The target was the transcriptional regulator MraZ from Thiohalocapsa marina.

Target sequence: MFRGTHYLNLDVKGRLAIPAGQRTLLAEYCESRLIVTADPQRCLIVYPEPHFVEVERKLSAMPAFAEATRVLQRIIIGYATSVQPDSQGRILLAPSQRDFAGLNKQVALVGVGNRYELWDEACWREKLGEAEAFDLKSLAEDPAMAGFSL

Starting binder: GRNRRIKRAMLRQIARYFRRVRALRAQIRASGDDARRARLRREARRIFTAALSLMLSVVEIPDDD

Co-folded model of the target and the binder:
């Protein structure tokens, strides 16, 4: 659904211009109604609003007394803002969101199927370098991975 | 259904991550060496973050119809 890595720049006010092809997808999929929030990995997530509503519902139903559940709820729900692209296709990222994810001017908008991740570009390239060192062929031959069913 | 099986496999991995975090936290409590404690804390934080990310992934999987 949402695919590819789009290298973009934030403007001085912290706005991100969504590429035209992606704007068309978002208009068709969710009427361009989006939620921006934070992820535990120190990036941002851009959800279609209908998808976020379901994520929020499921998170809120989890037992909150567990440490991990409370931390996840604070990050995902506590950082969330509703946005729509403006007439120039830009969405505003809140200062707290930009600070949490360590975003500088250069960013990477990464489609990951049902949502986007938004990374500082340098951090994203470092992650790609780590992935390139990882031997995916040896994982495919690993007996433990052979039991992994999709 | 299929999504339920996937979620169960992911939940098993999450449980493995939390077992490792608990073990690391016990090692931190038992260590008198500041450098070792710092290394163990970094590792525990890394695994805890991976567990949180996987928990979010479980939440994002749609229910079976």
């Amino acid at each position: 659904m949402f695919r590819g890595t789009h290298y973009l720049n934030l403007d001085v006010k912290g706005r991100l211009a969504i590429p035209a092809g992606q704007r068309t997808l978002l208009a068709e999929y969710c009427e361009s109604r989006l939620i921006v929030t934070a992820d535990p990995q120190r990036c941002l997530i851009v959800y279609p609003e209908p998808h976020f509503v379901e994520v929020e519902r499921k998170l809120s139903a989890m037992p909150a007394f567990a440490e991990a559940t409370r931390v996840l709820q604070r990050i995902i729900i506590g950082y969330a803002t509703s946005v729509q692209p403006d007439s120039q296709g830009r969405i505003l990222l809140a200062p707290s969101q930009r600070d949490f994810a360590g975003l500088n001017k250069q960013v990477a908008l990464v489609g990951v199927g049902n949502r986007y991740e938004l990374w500082d570009e340098a951090c994203w390239r470092e992650k790609l370098g780590e992935a390139e060192a990882f031997d995916l062929k040896s994982l495919a031959e690993d007996p433990a991975m052979a039991g992994f069913s999709l | 259904g299929r999504n339920r099986r996937i979620k169960r496999a992911m939940l098993r991995q999450i449980a493995r991550y939390f077992r490792r975090v608990r073990a690391l936290r016990a090692q931190i409590r038992a260590s008198g060496d500041d450098a070792r404690r710092a290394r163990l804390r970094r590792e525990a934080r890394r695994i805890f973050t991976a567990a949180l990310s996987l928990m979010l992934s479980v939440v994002e999987i749609p229910d079976d119809d």

All structures and effects on binding described here were computed, and none has been tested by experiment.

The first variant was R2->D + R25->N + M55->L. In the binder's first helix, R2 had no stable contact and R25 formed a salt bridge with target E67; M55, in the second helix, lay against target A68 and L72. Predicted affinity was essentially unchanged, and the starting design remained the current lead. Leucine kept methionine's partners and added target M62, while the salt bridge disappeared. Either that bridge mattered little or its loss was offset.

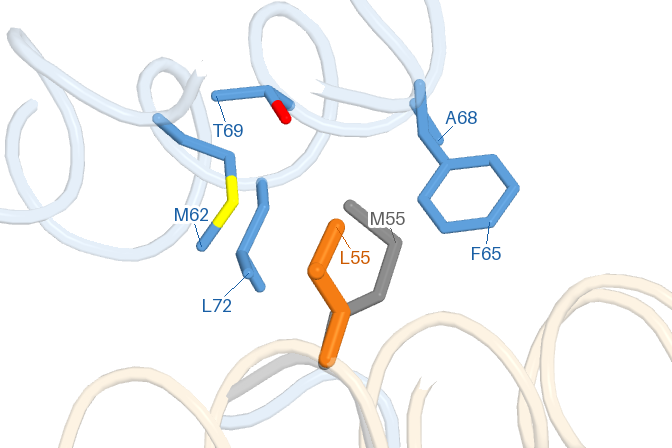
M55->L beside target M62, A68 and L72, with the old side chain in gray, the new one in orange and target residues in blue. Here and below, any dashes link polar atoms that lie close in one sampled model; the description keeps to bonds found in a majority of the models.

Next came Q13->F + S53->T + S57->R + V59->L. Binder Q13 and S57 had no lasting partners, S53 touched target Q41, and V59 rested on target V55, K58 and L59. The modelled interaction got stronger, and this became the current lead. The new arginine paired with target D39 and lay against target R115 despite their like charges. The leucine extended to target M62, the threonine kept Q41, and the phenylalanine grazed target A144 and M145. The added salt bridge and fuller hydrophobic packing probably helped, though no mutation was isolated.

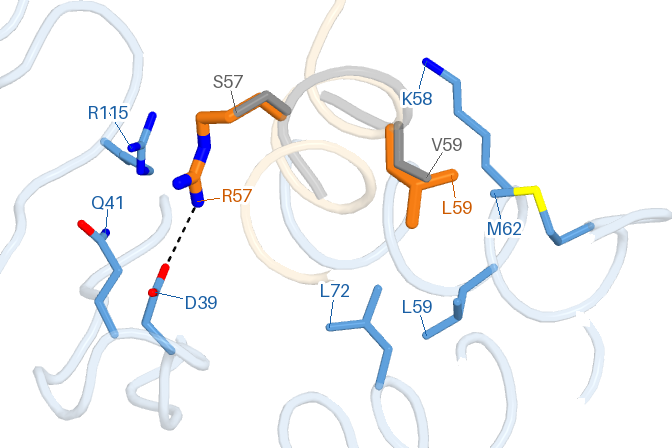
V59->L and S57->R with target D39, K58, L59, M62 and R115.

In K7->L + R16->Q + T49->I + L52->E, binder K7 had been near the like-charged target K58, R16 had brushed target A144, and T49 had touched target P40. Binder L52 had sat among target P40, A68, V71 and L72. Computed binding went down sharply, and the complex could not be placed reliably. A carboxylate in that nonpolar site would be costly to strip of water, making L52->E the likeliest cause.

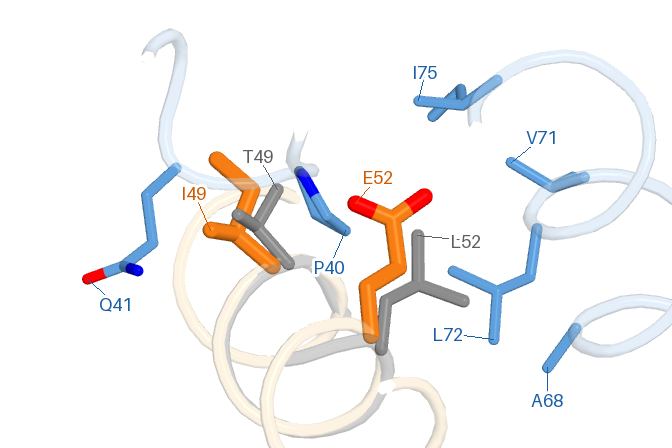
L52->E and T49->I near target P40, A68, V71 and L72, with the variant overlaid on the earlier pose.

R16->I + M55->V + L59->I + E60->G involved the binder's light contact with target A144, its methionine on target F65, A68 and L72, and its leucine on target V55, K58, L59 and M62. Binder E60 had hydrogen-bonded to target Y47 and formed a salt bridge with target R115. The calculation strongly disfavored the variant. The pose shifted, valine retained only target L72, isoleucine 59 lost target M62, and glycine gave up both polar interactions. Poorer reach from the β-branched side chains may have compounded the loss of the glutamate.

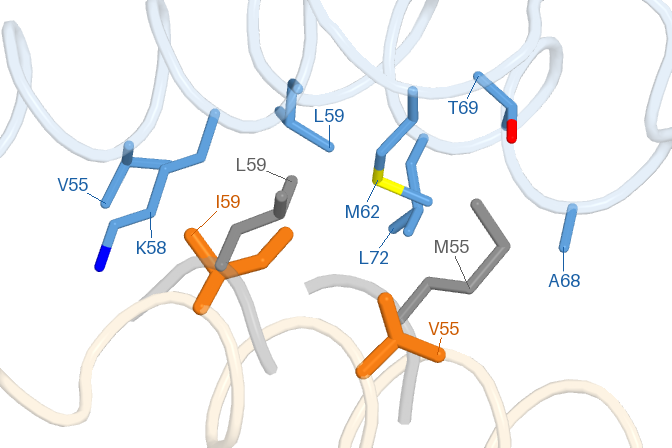
L59->I and M55->V with target V55, K58, L59, M62, A68 and L72.

F48->R + L52->F + T53->H altered the middle of the second helix, where F48 covered target E67, A68 and V71, L52 occupied its nonpolar site, and T53 met target Q41. Predicted affinity decreased greatly. Histidine kept Q41, but arginine only skimmed V71 and the new phenylalanine missed target L72. Binder R25 also lost its salt bridge. The hydrophobic face probably fitted less closely.

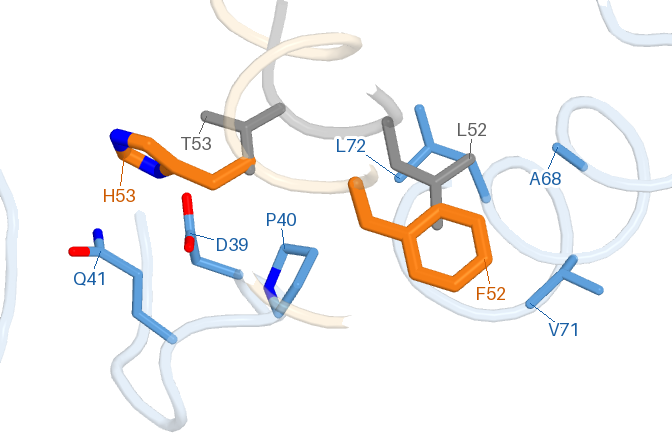
L52->F and T53->H with target P40, Q41, A68, V71 and L72.

The following variant, R16->M + L52->V + T53->S + L56->M, again changed the binder residues facing target A144, the nonpolar site and target Q41, along with L56, which touched target I76. The modelled interaction became much weaker. Valine no longer reached target V71 and serine lost Q41, although methionine 56 spread across target P40, L72 and I76. Its wider reach apparently could not compensate for the smaller neighbors.

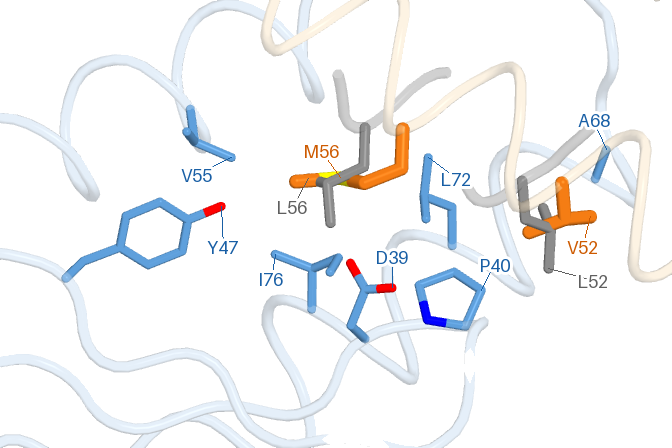
L56->M and L52->V with target P40, A68, L72 and I76.

For F13->L + T53->H + L59->W, the outgoing binder residues had lightly touched target A144 and M145, rested on target Q41, and filled the patch around target L59, respectively. Computed binding fell a long way. Histidine gained a hydrogen bond to Q41, and tryptophan reached target L72 but stopped packing against target V55 and K58. Binder I61 lost its backbone hydrogen bond to K58, suggesting that the bulky ring displaced the adjoining loop.

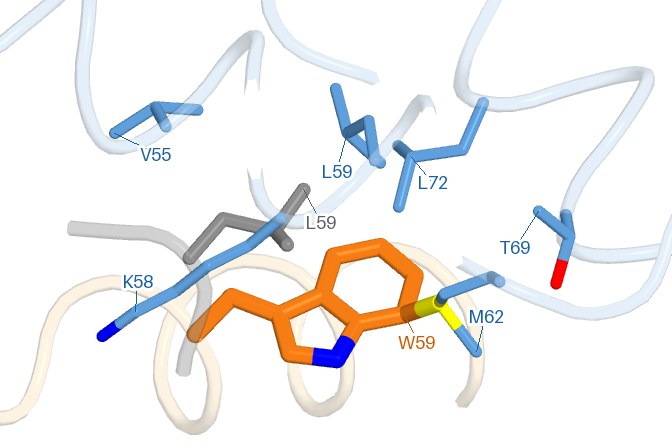
L59->W among target V55, K58, L59, M62 and L72.

L52->F + E60->M + I61->V combined changes to the leucine over target V71 and L72, the glutamate linking target Y47 and R115, and the loop residue whose backbone bonded to target K58. This was heavily disfavored by the calculation, which gave no dependable pose. With no contacts to inspect, I could only suspect the enlarged side chain at 52 and the missing charge at 60.

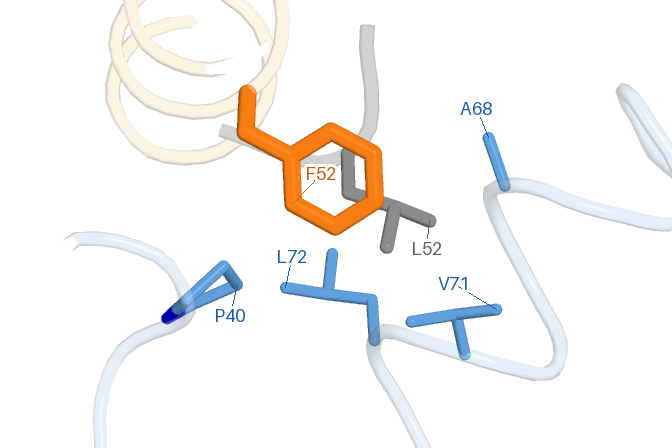
L52->F with target P40, A68, V71 and L72.

Then came I14->D + L52->F + L56->A. Binder I14 had leaned on target F65, L52 on the nonpolar site, and L56 on target I76. There was a large decrease in predicted affinity. The binder moved, and the aspartate hydrogen-bonded to the backbone of target E67 and A68. Phenylalanine kept leucine's partners, but alanine left I76 for target P40, and binder F18 and R25 lost their contacts. The new hydrogen bonding seemed a poor exchange for the original packing.

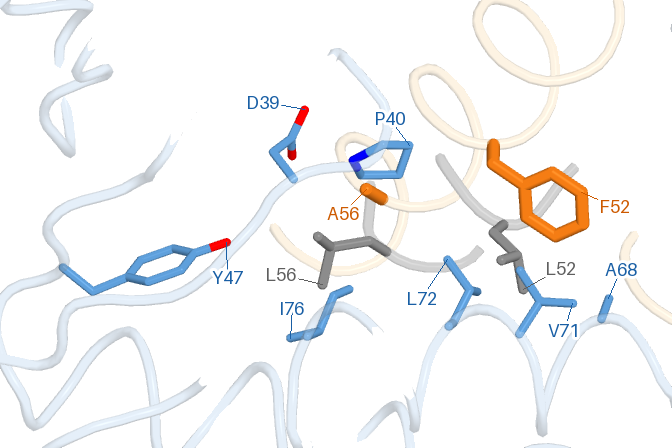
L52->F and L56->A with target P40, A68, V71, L72 and I76.

A9->E + L11->A + V58->R involved little of the interface: binder A9 and V58 had no persistent contacts, and L11 only brushed target F65. Computed binding went up, and the variant became the current lead, carrying these mutations forward with the earlier set. None of the new residues engaged the target steadily, and binder L59 lost its contact with target V55. The contacts did not explain the gain.

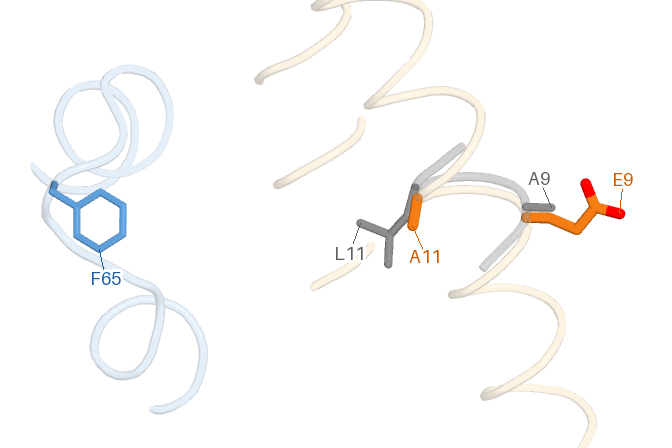
L11->A and A9->E with target F65.

In K7->S + R57->A + L59->A + E60->K, binder K7 had been close to target K58 and R57 had paired with target D39. Binder L59 had covered target K58, L59 and M62, while E60 held target Y47 and R115. The modelled interaction weakened markedly. Both salt bridges vanished, and alanine 59 kept only its backbone hydrogen bond. Lysine still bonded to Y47 but put a positive charge beside R115. Lost packing and mismatched charge probably both contributed.

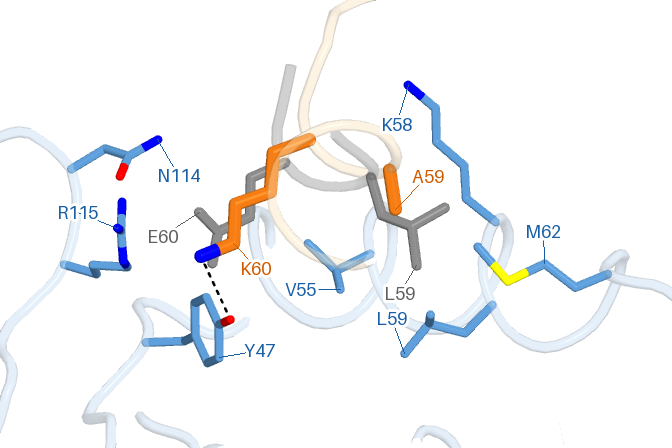
E60->K and L59->A with target Y47, K58, L59, M62 and R115.

F18->L + L52->D + E60->Q + I61->V replaced the binder's ring on target A68, its leucine in the nonpolar site, its partner for target R115, and the loop residue bonded to target K58. Predicted affinity dropped steeply, and no trustworthy pose emerged. As with glutamate earlier, an acid at 52 was a plausible culprit, here accompanied by the loss of charge at 60.

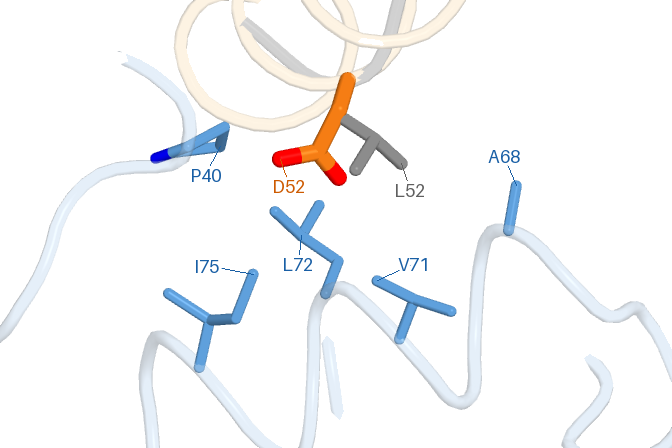
L52->D near target P40, A68, V71 and L72, with the variant superimposed on the earlier pose.

I6->L + Y17->L + I47->T changed binder residues that had no regular contact with the target. Computed binding stayed about level, so the current lead was kept. Leucine 17 just reached target A144, and binder F13 and L56 picked up target M145 and L72, respectively, to no evident benefit. These peripheral positions appeared tolerant.

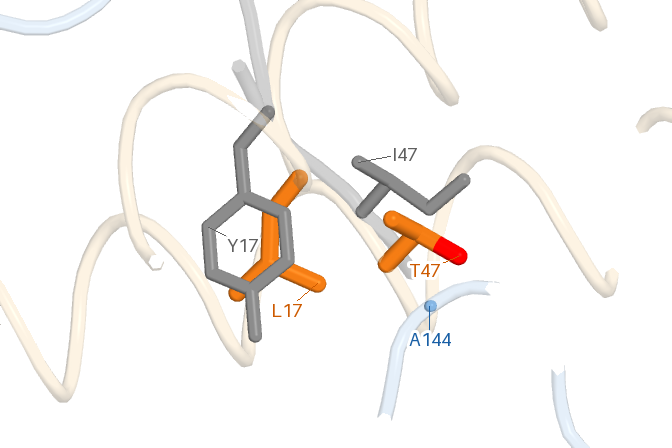
Y17->L and I47->T with target A144.

With N3->D + R16->A + R41->K, the original binder residues again lacked stable partners in the current lead. The calculation neither favored nor disfavored the variant, and it was not carried forward. Alanine grazed target A144, binder F13 met target F148, and binder K7 moved away from target K58. Easing that like-charge encounter brought no visible gain.

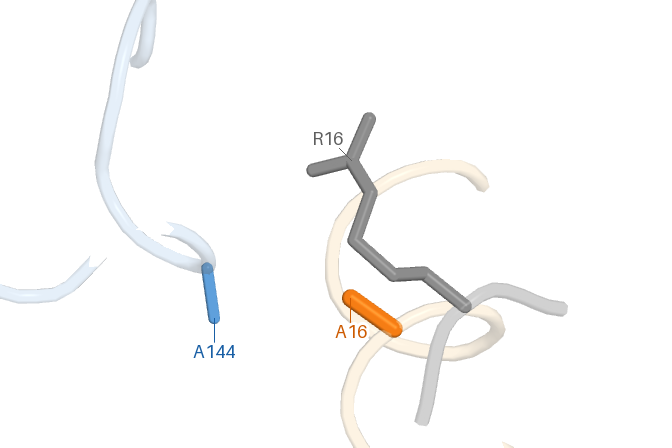
R16->A with target A144.

R57->K + L59->F + E60->M returned to the end of the second helix, where arginine paired with target D39, leucine lay on target K58, L59 and M62, and glutamate engaged target Y47 and R115. Computed binding went down substantially. Lysine found no steady partner despite keeping the charge, and methionine turned to target H51 and V55. Phenylalanine, like tryptophan before it, lost packing against K58 while binder I61 lost its backbone bond. Side-chain shape seemed to matter here as well as charge.

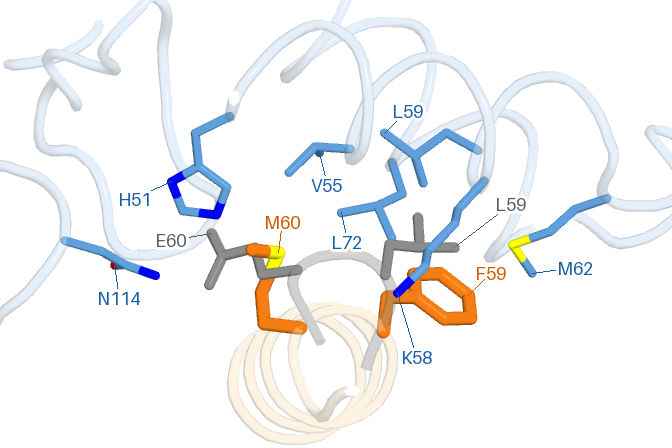
L59->F and E60->M with target H51, V55, K58, L59 and M62.

In N3->D + F18->A + I47->T, only binder F18 had held a steady contact, with target A68. The modelled interaction got far weaker. Alanine lost that contact, although the aspartate formed a salt bridge with target R57 and the first helix gained packing on target K58, M62 and A66. Because the other mutations had each appeared in neutral variants, F18->A was the likely cause; the ring may also have braced the binder's helices.

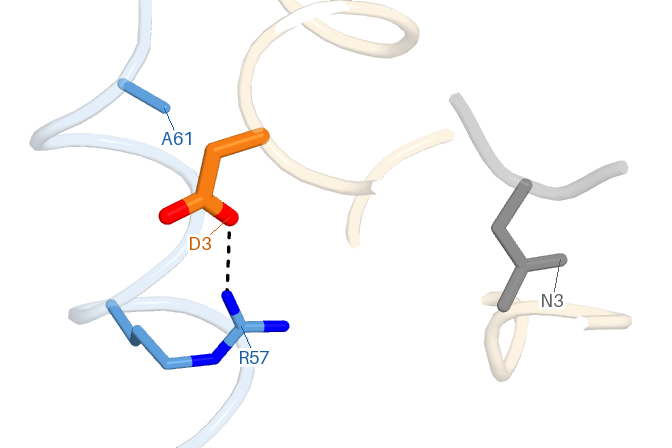
N3->D with target R57 and A61, the old binder overlaid on the new pose.

L56->I + R57->D + E60->R + D63->L altered the binder's contact with target I76 and its salt bridges to target D39, R115 and K58, respectively. The variant was strongly disfavored by the calculation. The pose changed, those bridges were lost, and isoleucine made only glancing contacts. Arginine 60 retained a hydrogen bond to target Y47 but faced the positive R115. Reversing the charges probably undid their match with the target.

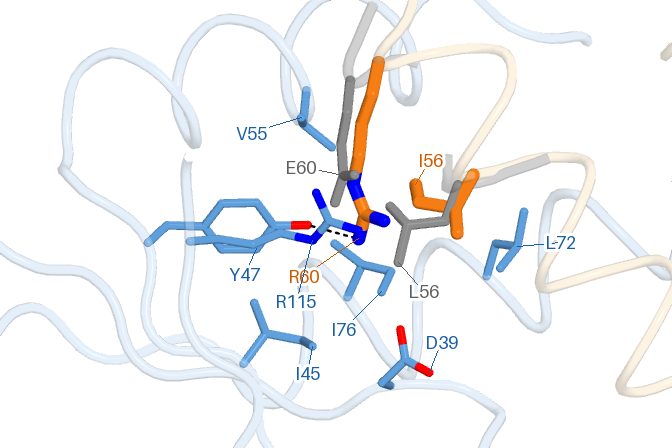
E60->R and L56->I with target D39, Y47, V55, I76 and R115.

T49->R + L52->F + L59->F + I61->Y enlarged the binder residues at target P40, the nonpolar site, the patch around target M62, and the backbone bond to target K58. Predicted affinity decreased severely, and the binder had no well-defined placement. Crowding was a reasonable guess, consistent with the earlier aromatic substitutions at 52 and 59.

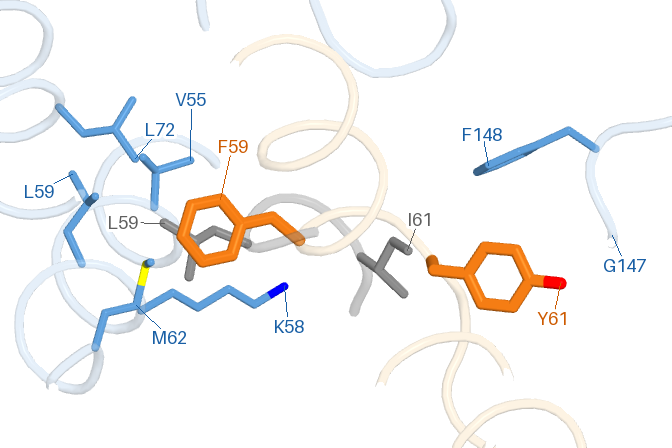
L59->F and I61->Y with target K58, L59, M62, G147 and F148.

The best design overall carried A9->E + L11->A + Q13->F + S53->T + S57->R + V58->R + V59->L. It had higher predicted affinity than the starting binder and a confidently modelled interface.

Final binder: GRNRRIKREMARFIARYFRRVRALRAQIRASGDDARRARLRREARRIFTAALTLMLRRLEIPDDD

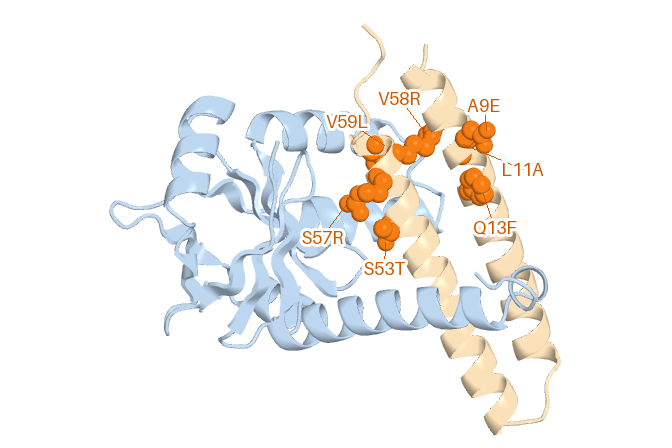
The final complex, with the target in pale blue, the binder in pale orange and side chains differing from the start as orange spheres.

Against this target, the predictions favored a hydrophobic helical face ending in well-matched charges. They preferred leucine at binder position 52, among target P40, A68, V71 and L72, at 56 against target I76, and at 59 against target K58, L59 and M62. Methionine or leucine served at binder 55, with phenylalanines at 18 and 48 covering the area around target A68 and threonine at 53 meeting target Q41. The favored polar arrangement was binder R57 opposite target D39 and binder E60 against target Y47 and R115, while the I61 backbone and D63 side chain of the binder's loop held target K58.

The calculations argued against acidic, smaller or aromatic residues at binder 52, against shrinking, β-branching or aromatic bulk at 59, and against removing the ring at 18 or replacing the charged residues at 57 and 60. Since mutations always came in groups, these preferences were inferences, best supported at 52, 59 and 60, where varied replacements repeatedly accompanied much weaker predicted binding. Binder positions away from the interface allowed more freedom.